# Shaping an antibody interface against a Tsi6 family protein

The target was a Tsi6 family immunity protein from Gammaproteobacteria: MDTAQQIEWAAKQVEALPHELSWRTSVLRQLQYCQAVLSGTEPPERLEELTMGIIAVRELEGWQPEELPSTISAVQYELQQRYLPYAAKVRLGIHRRT

The starting antibody Fv, numbered sequentially along each chain, was: VH: DVQLQESGPSLVKPSQTLSLTCSVTGDPNLNVLWSWIRKFPGNRLEYMGYVYLGNITDYNPSLKSRISITRDTSKNQYYLDLNSVTTEDTATYYCANLQTGYWGQGTLVTVSA VL: DIVLTQSPATLSVTPGNSVSLSCRASQSISFKLHWYQQKSHESPRLLIKAATTLLSGIPSRFSGSGSGTDFTLSINSVETEDFGMYFCQQFYSSHWTFGGGTKLEIK

Predicted starting complex, target first:
């Protein structure tokens, strides 16, 4: 799956989760923002503020489907690598020295 | 096939800093929690903390004043620093991803004068 | 801290018999418990995730059950390779903890 397909798939999985999960709405909004960045309808500046990755790997562990935490985390990482300036990557500790 | 391997000194003196490296090879997933766990004499396991991606950390409250876990994204390595060690810090130290069940072999660190 | 109490501390069994190992949490942890096996001179091996999910490659004689505060690891027809330490670990809170372990030994 490409990144756009991963976002759509992940959003569908998160929508199906119990509504009482306090982080559900936040993760869904962040995925929607990522989709908008990828389609060019939102600017990428707030990619540095994403928390959906750490939420997914901590809170979604043990839920089905098993791929959901890693997919959400990978979407965040991919978009941050693609669109953030180097200085922002350094602040996040995800910069690559090549 | 993800492989983790701990490296560092096997003997550290009290009051010094214990510094260990975890090297990750194979198909490393950068998007997981990279953890340190230790096993004391007597078979007690203790979660020490993790780092997520490059700079998001969580530490065991009992260690929070002395522990630092960091990552070098360029080298597929992450590190444990434990300050002001005492003989009570003698243990086998493991790096692990607890979500996938991949663990290093463990390295015994003895703290003695 | 969430305390995990494993019982019994030592369980002696003749190969071929079945056993159950208990892990009890000091508060509800829902289904967020893992089971590990550790043999002498080896690293821990994840057996069961999230109380009941058997990992790929783990023999089907292992199973997990329970939720909330009471969890059980069952081994049907123990084999000689199963002897060693068994640990439970909770991942409900950000402050993860392990149980004290159960030693499974030959009778």
């Amino acid at each position: 799956m490409d990144t756009a397909q991963q976002i759509e798939w992940a959003a569908k999985q998160v929508e199906a989760l119990p509504h009482e999960l306090s982080w559900r709405t936040s993760v869904l909004r962040q995925l929607q923002y990522c989709q908008a960045v990828l389609s060019g309808t939102e600017p990428p500046e707030r990619l540095e503020e994403l928390t959906m990755g750490i939420i997914a790997v901590r809170e979604l562990e043990g839920w089905q489907p098993e791929e959901l935490p890693s997919t959400i985390s990978a979407v965040q990482y991919e978009l941050q690598q693609r669109y953030l300036p180097y200085a922002a990557k350094v602040r996040l500790g995800i910069h690559r020295r090549t | 096939d993800v492989q983790l391997q701990e490296s560092g000194p096997s003997l550290v003196k009290p009051s010094q800093t214990l510094s260990l490296t975890c090297s990750v090879t194979g198909d490393p997933n950068l998007n997981v929690l990279w953890s340190w766990i230790r096993k004391f004499p007597g078979n007690r396991l203790e979660y020490m903390g993790y780092v997520y991606l490059g700079n998001i950390t969580d530490y065991n409250p009992s260690l929070k004043s002395r522990i630092s876990i960091t990552r070098d994204t360029s080298k597929n390595q992450y590190y444990l620093d434990l300050n002001s060690v005492t003989t009570e810090d003698t243990a086998t130290y493991y790096c692990a991803n607890l979500q996938t069940g991949y663990w290093g072999q463990g390295t015994l660190v003895t703290v003695s004068a | 801290d969430i305390v995990l109490t494993q019982s019994p501390a030592t369980l002696s069994v003749t190969p071929g018999n079945s056993v159950s190992l208990s892990c009890r949490a000091s508060q509800s942890i829902s289904f967020k418990l893992h089971w590990y096996q550790q043999k002498s001179h080896e690293s821990p091996r994840l057996l069961i995730k999230a109380a009941t999910t058997l990992l790929s490659g783990i023999p089907s004689r292992f199973s997990g059950s329970g939720s909330g505060t009471d969890f059980t690891l069952s081994i049907n027809s123990v084999e000689t390779e199963d002897f060693g330490m068994y640990f439970c670990q909770q991942f409900y809170s950000s402050h993860w903890t392990f149980g004290g372990g159960t030693k499974l030994e030959i009778k």

All structures and binding effects described here, however plausible, were computed rather than measured.

## The VH loops and the target's helices

The first candidate combined VH Y52R and VL T53S. VH Y52, in CDR-H2, had packed against target G53, I54 and V57 and hydrogen-bonded to S73; VL T53 had grazed target E66. Following these changes, predicted binding was far worse than for the starting design. No reliable pose emerged, perhaps because arginine suited this largely nonpolar patch poorly.

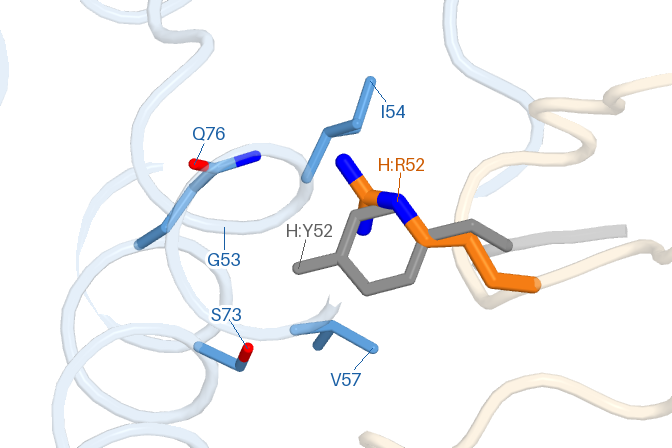
VH Y52R near target G53, I54, V57 and S73, with the old side chain gray, the new one orange and target residues blue. In every panel, a dashed line is a polar contact in that particular model; only those that persist from model to model count as bonds in the text.

VH L30R and L53M replaced a leucine that brushed target Y77 and another that packed against Y77 and I94. Predicted affinity seemed about the same, so neither change was kept. VH R30 found no lasting partner, while M53, also hydrophobic, preserved the leucine's contacts.

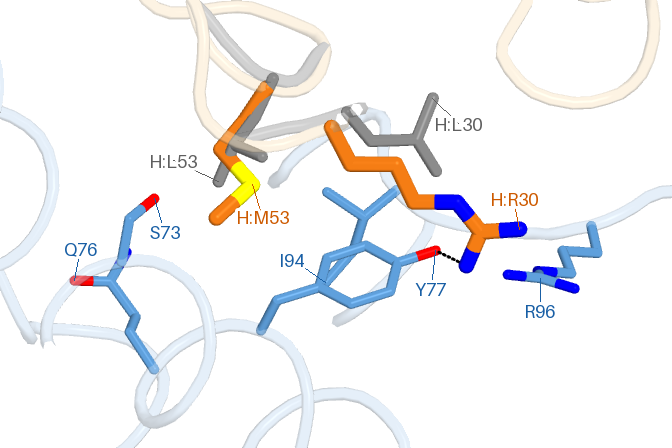
VH L30R and L53M near target Y77 and I94.

VH G54E and Q99E altered a glycine skirting target L92 and G93, and a CDR-H3 glutamine that touched target E61 and hydrogen-bonded to V57's backbone. In modelled binding, the variant badly underperformed the running best. VH E54 gained a backbone bond to target L92, but VH E99 lost its hydrogen bond and placed negative charge against target E61, probably causing repulsion.

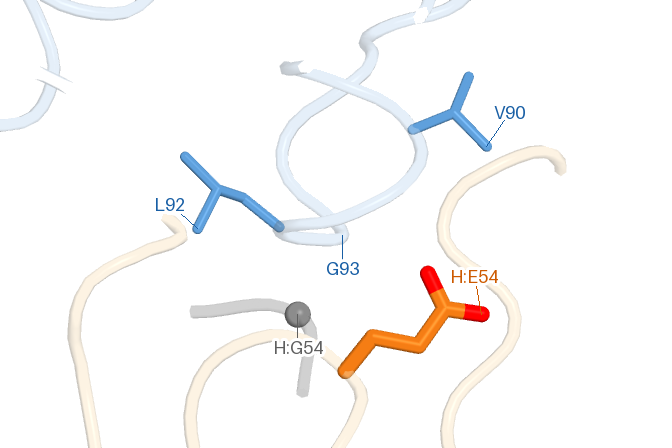
VH G54E near target L92 and G93.

VH Y50H came with VL F31L. The tyrosine had contacted target I54 and hydrogen-bonded to R58; the CDR-L1 phenylalanine had rested on target G62 and W63. Together the changes likely disfavored complex formation strongly. No dependable pose remained to explain this, although both side chains had become smaller.

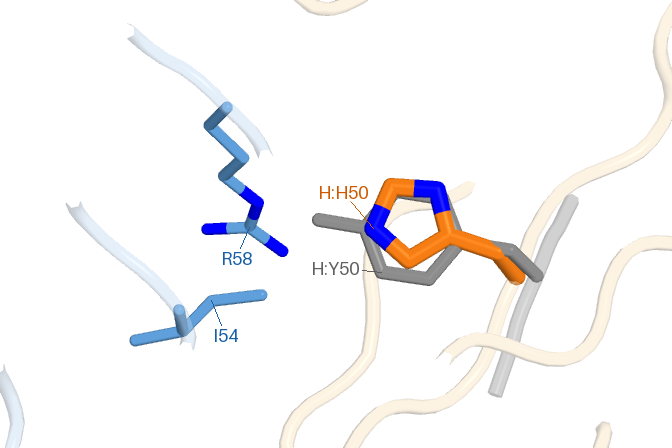
VH Y50H near target I54 and R58.

VH Y52R was next paired with VL F31P, replacing the rings against target G53, I54 and V57 and against G62 and W63. With both applied, binding was presumably much reduced. The pose was again uncertain, and either lost ring could have been responsible.

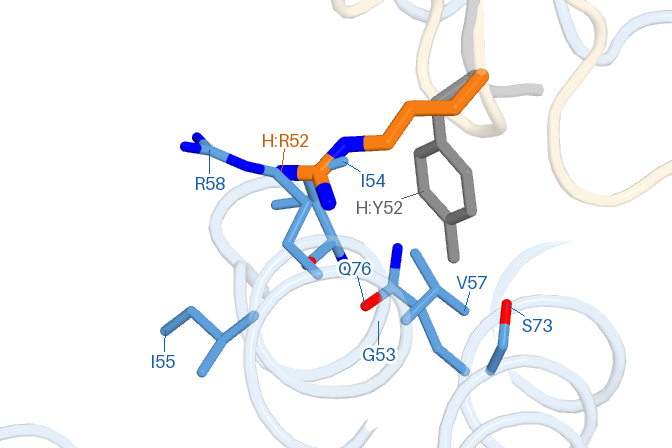
VH Y52R, laid onto the earlier design's pose, near target G53, I54 and V57.

VH Y50W and Y52F replaced the tyrosines that shared target I54 and hydrogen-bonded to R58 and S73, respectively. For this binder, the pair was predicted to hinder binding severely. Both new rings packed against the target, but neither hydrogen bond survived, suggesting that aromatic bulk alone was insufficient.

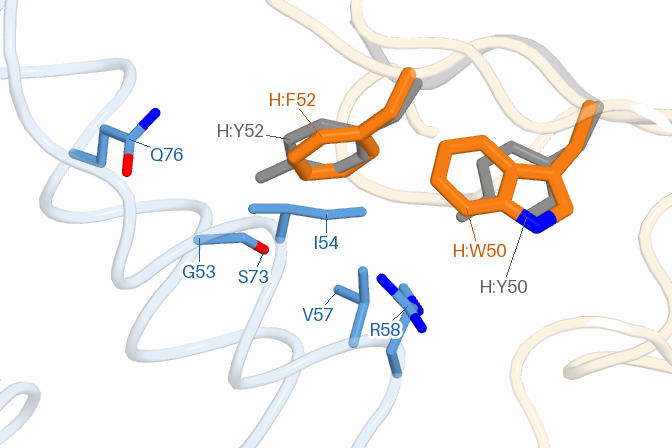
VH Y50W and Y52F near target I54, R58 and S73.

VH Y52L and I56P changed two more of target I54's partners, including the one bonded to S73. The target was expected to be bound far less well than by the running best. The leucine kept the packing without the hydrogen bond, while proline lost contact and may have distorted CDR-H2.

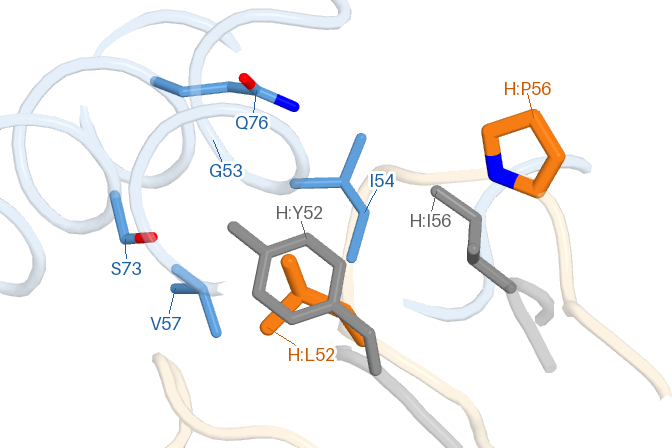
VH Y52L and I56P near target I54 and S73.

VH L53M and I56Y replaced the leucine against target Y77 and I94 and the isoleucine against target I54. Computed affinity was higher, and this candidate became the running best. The methionine lay against target S73 and Y77, and the tyrosine against I54. Since L53M had appeared in a neutral pair, the broader ring at VH 56 was the likelier contributor, though it was never tested alone.

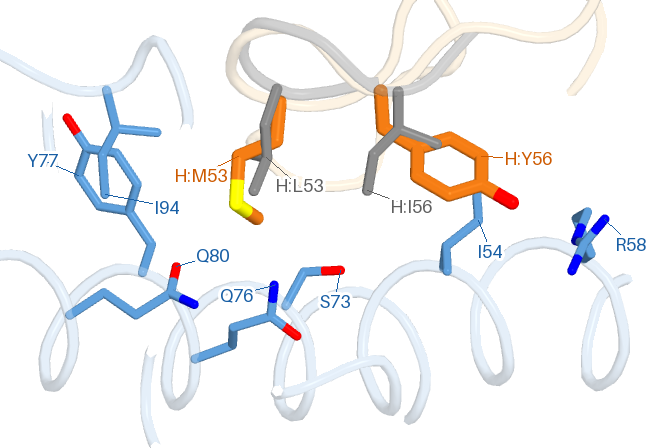
VH L53M and I56Y near target I54, S73 and Y77.

## CDR-H2 and the surface around target E61

VH Y52F removed the hydroxyl bonded to target S73, while VL F91Y added one to the CDR-L3 ring against target E61. Predicted binding fell far short of the running best. VL Y91 gained a hydrogen bond to target E61's backbone, which apparently could not offset the one lost to S73.

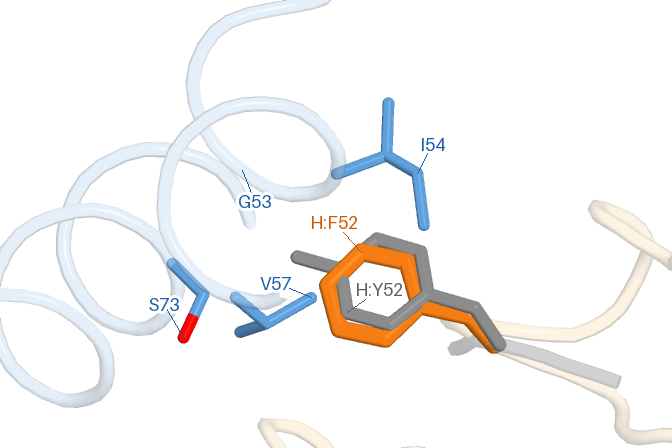
VH Y52F near target G53, I54, V57 and S73.

VH Y52H and VL S94A changed that same tyrosine and a serine only fleetingly in contact with target R58. The pair likely weakened the complex greatly. Histidine retained both the packing on target G53 and I54 and the S73 bond, so its own contacts offered no explanation. Nearby VH N55, however, lost its hydrogen bonds to the backbone of target R91 and L92, hinting at a shifted loop.

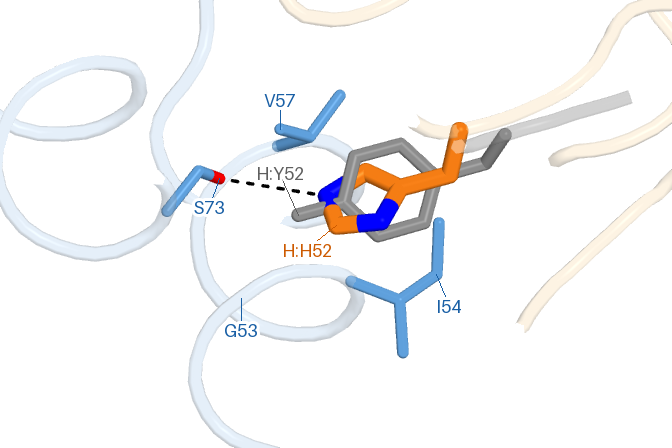
VH Y52H near target G53, I54 and S73.

VH L33R and Y50L replaced side chains lying against target V57 and I54, respectively. With these applied, binding was presumably far weaker. VH R33 still touched target V57 and formed a salt bridge with E61, but VH L50 lost contact. The lost packing, or a charge beside valine, may have outweighed the new ion pair.

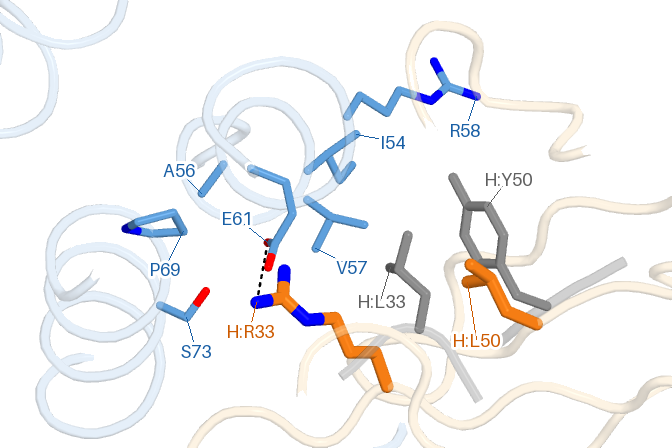
VH L33R and Y50L near target I54, V57 and E61.

VH G54N and VL F91L altered the glycine at the edge of target L92, G93 and I94 and the ring against target E61. They were predicted to impair binding sharply. VH N54 touched target L92, but VH N55 lost its hold there, and VL L91 scarcely reached E61. Both sites appeared to fit less snugly.

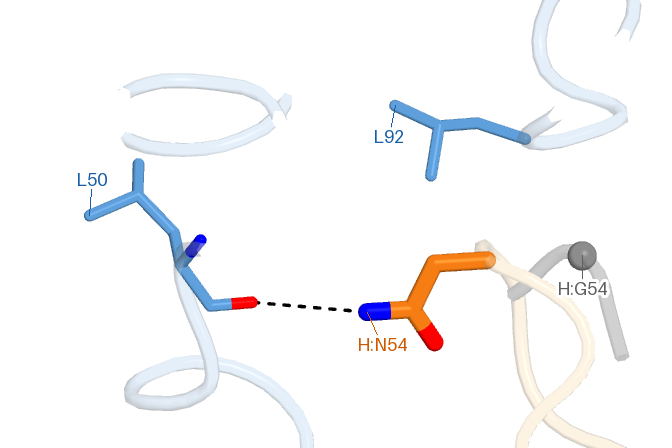
VH G54N near target L50 and L92, with the old binder laid onto the new pose.

VH Y52L returned with VL T53S, changing the tyrosine bonded to target S73 and a threonine now without a regular partner. Modelled binding was much poorer than for the running best. The leucine touched target I54 and V57 but missed G53 and S73. Taken together, the replacements at VH 52 suggested a need for both tyrosine's full ring and its hydroxyl.

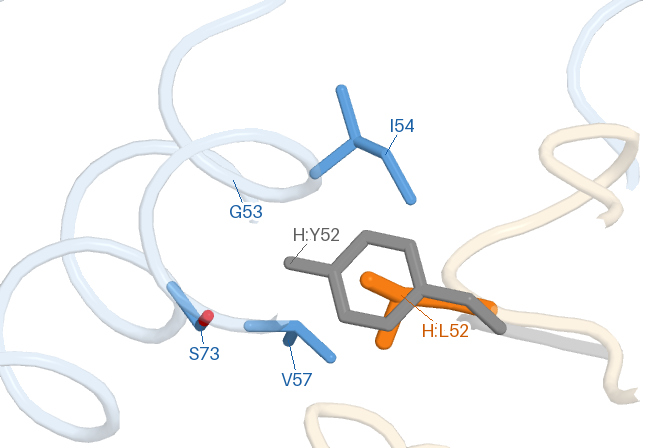
VH Y52L near target G53, I54, V57 and S73.

## CDR-H1, CDR-H2 and the VL loops

VH N31F and VL S93N replaced a CDR-H1 asparagine against target S70 and a serine with no stable contact. Affinity seemed higher in the prediction, making this the running best. VH F31 spread across target S73, A74 and Y77, while VL N93 remained unengaged. The ring's cover of the helix probably explained the gain, although neither change was isolated.

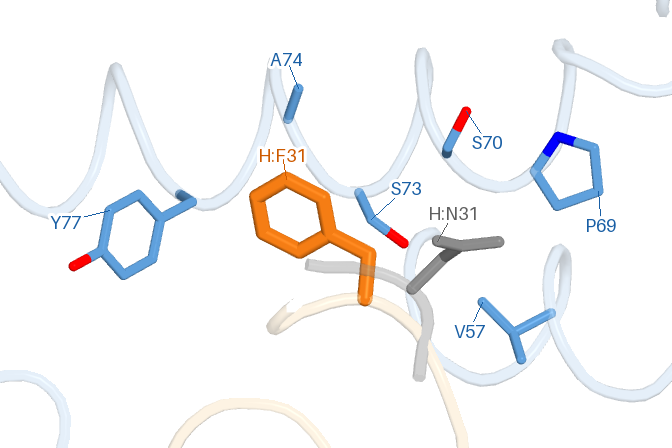
VH N31F near target S70, S73, A74 and Y77.

VL T53Q and W96R changed two residues that lacked persistent target contacts. Predicted binding paralleled the running best, and the pair was dropped. VL Q53 hydrogen-bonded to target G62's backbone, and VL R96 formed a salt bridge with target E61. Lost hydrogen bonds from VH N55 and VL K32 may have cancelled these gains.

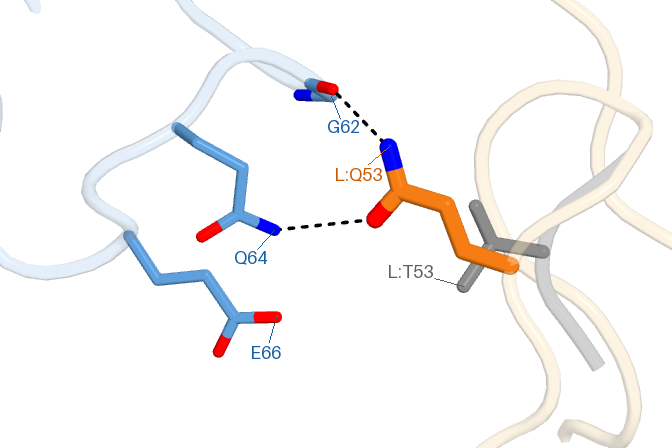
VL T53Q near target G62, Q64 and E66.

VL W96R was then combined with H95P, at another CDR-L3 position that had not engaged the target. This pair likely favored complex formation, and it became the running best. The arginine again paired with target E61, while VH Q99 gained a hydrogen bond to E61 and VH Y56 one to target R58. Proline made no steady contact, but may have stiffened the loop in a shape that suited the salt bridge.

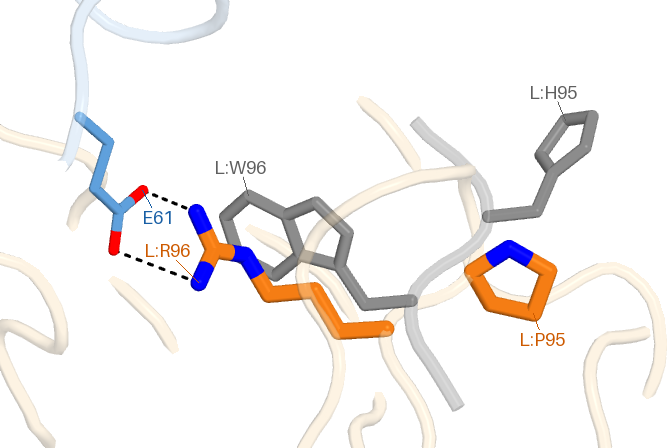
VL H95P and W96R near target E61.

VH G54R and Y56H replaced the glycine bordering target L92 to I94 and the tyrosine that touched target I54 and bonded to R58. With both applied, binding was presumably greatly reduced. Histidine kept the I54 contact but lost the R58 bond. Arginine touched target G93, while neighboring VH M53 and N55 lost contacts, so this turn may have needed glycine's small size or flexibility.

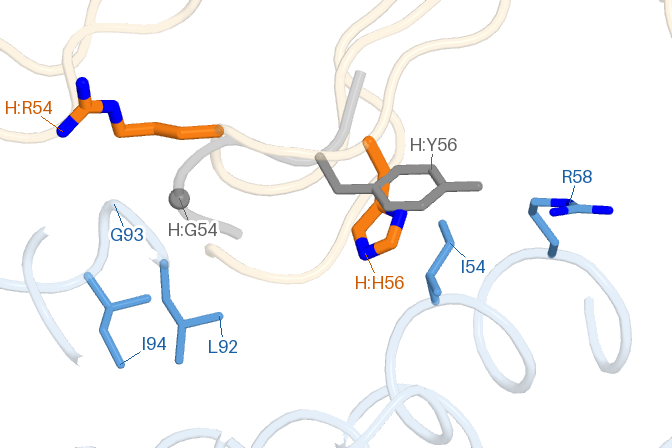
VH G54R and Y56H near target I54, R58 and G93.

VL H34N and F91K changed two residues packed against target E61, the histidine also hydrogen-bonding to it. The pair was predicted to hinder binding severely, and the running best stood. Lysine formed a salt bridge with E61, but asparagine lost contact and VH Q99 lost its E61 bond. Extra charge apparently could not replace the fitted surroundings of this glutamate.

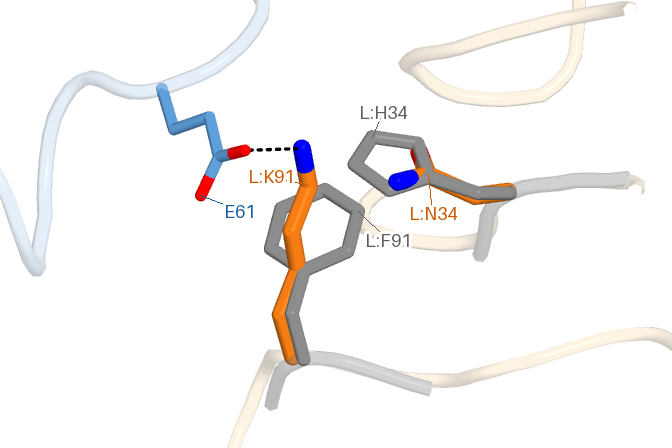
VL H34N and F91K near target E61.

## What the target wanted from a binder

The best design carried VH N31F, L53M and I56Y with VL S93N, H95P and W96R, and its predicted binding was far better than at the start: VH: DVQLQESGPSLVKPSQTLSLTCSVTGDPNLFVLWSWIRKFPGNRLEYMGYVYMGNYTDYNPSLKSRISITRDTSKNQYYLDLNSVTTEDTATYYCANLQTGYWGQGTLVTVSA VL: DIVLTQSPATLSVTPGNSVSLSCRASQSISFKLHWYQQKSHESPRLLIKAATTLLSGIPSRFSGSGSGTDFTLSINSVETEDFGMYFCQQFYNSPRTFGGGTKLEIK

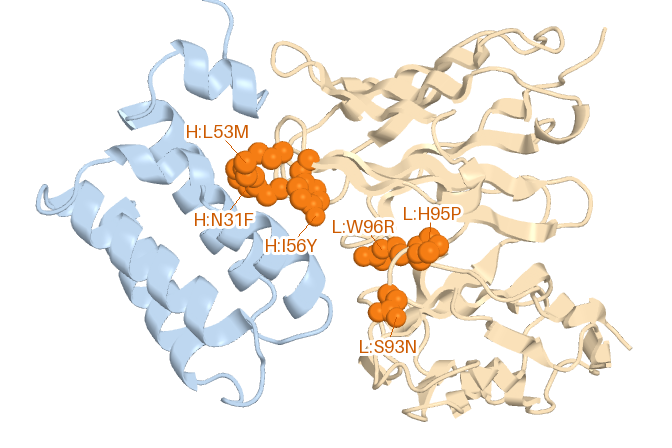
The final complex, with the target pale blue, the binder pale orange and changed side chains as orange spheres.

The predictions favored aromatic and hydrophobic cover for the target's helices. VH Y50, Y52 and Y56 surrounded target I54, with Y52 bonding to S73 and Y56 to R58. VH L33 covered target V57, while VH F31 and methionine or leucine at VH 53 met target Y77. Glycine at VH 54 appeared to let N55 reach target R91 and L92.

In the loop around target E61, they favored hydrogen bonds to that glutamate from VH Q99 and VL H34, packing from VL F91, and a salt bridge from VL R96, supported by P95. VL F31 covered target W63, and VL K32 paired with target E59.

They argued against replacing the VH tyrosines or VL F31 and F91, adding a side chain at VH 54, or placing an acid beside target E61, although these lessons all came from paired changes. New contacts tended to help when the existing fit was largely preserved.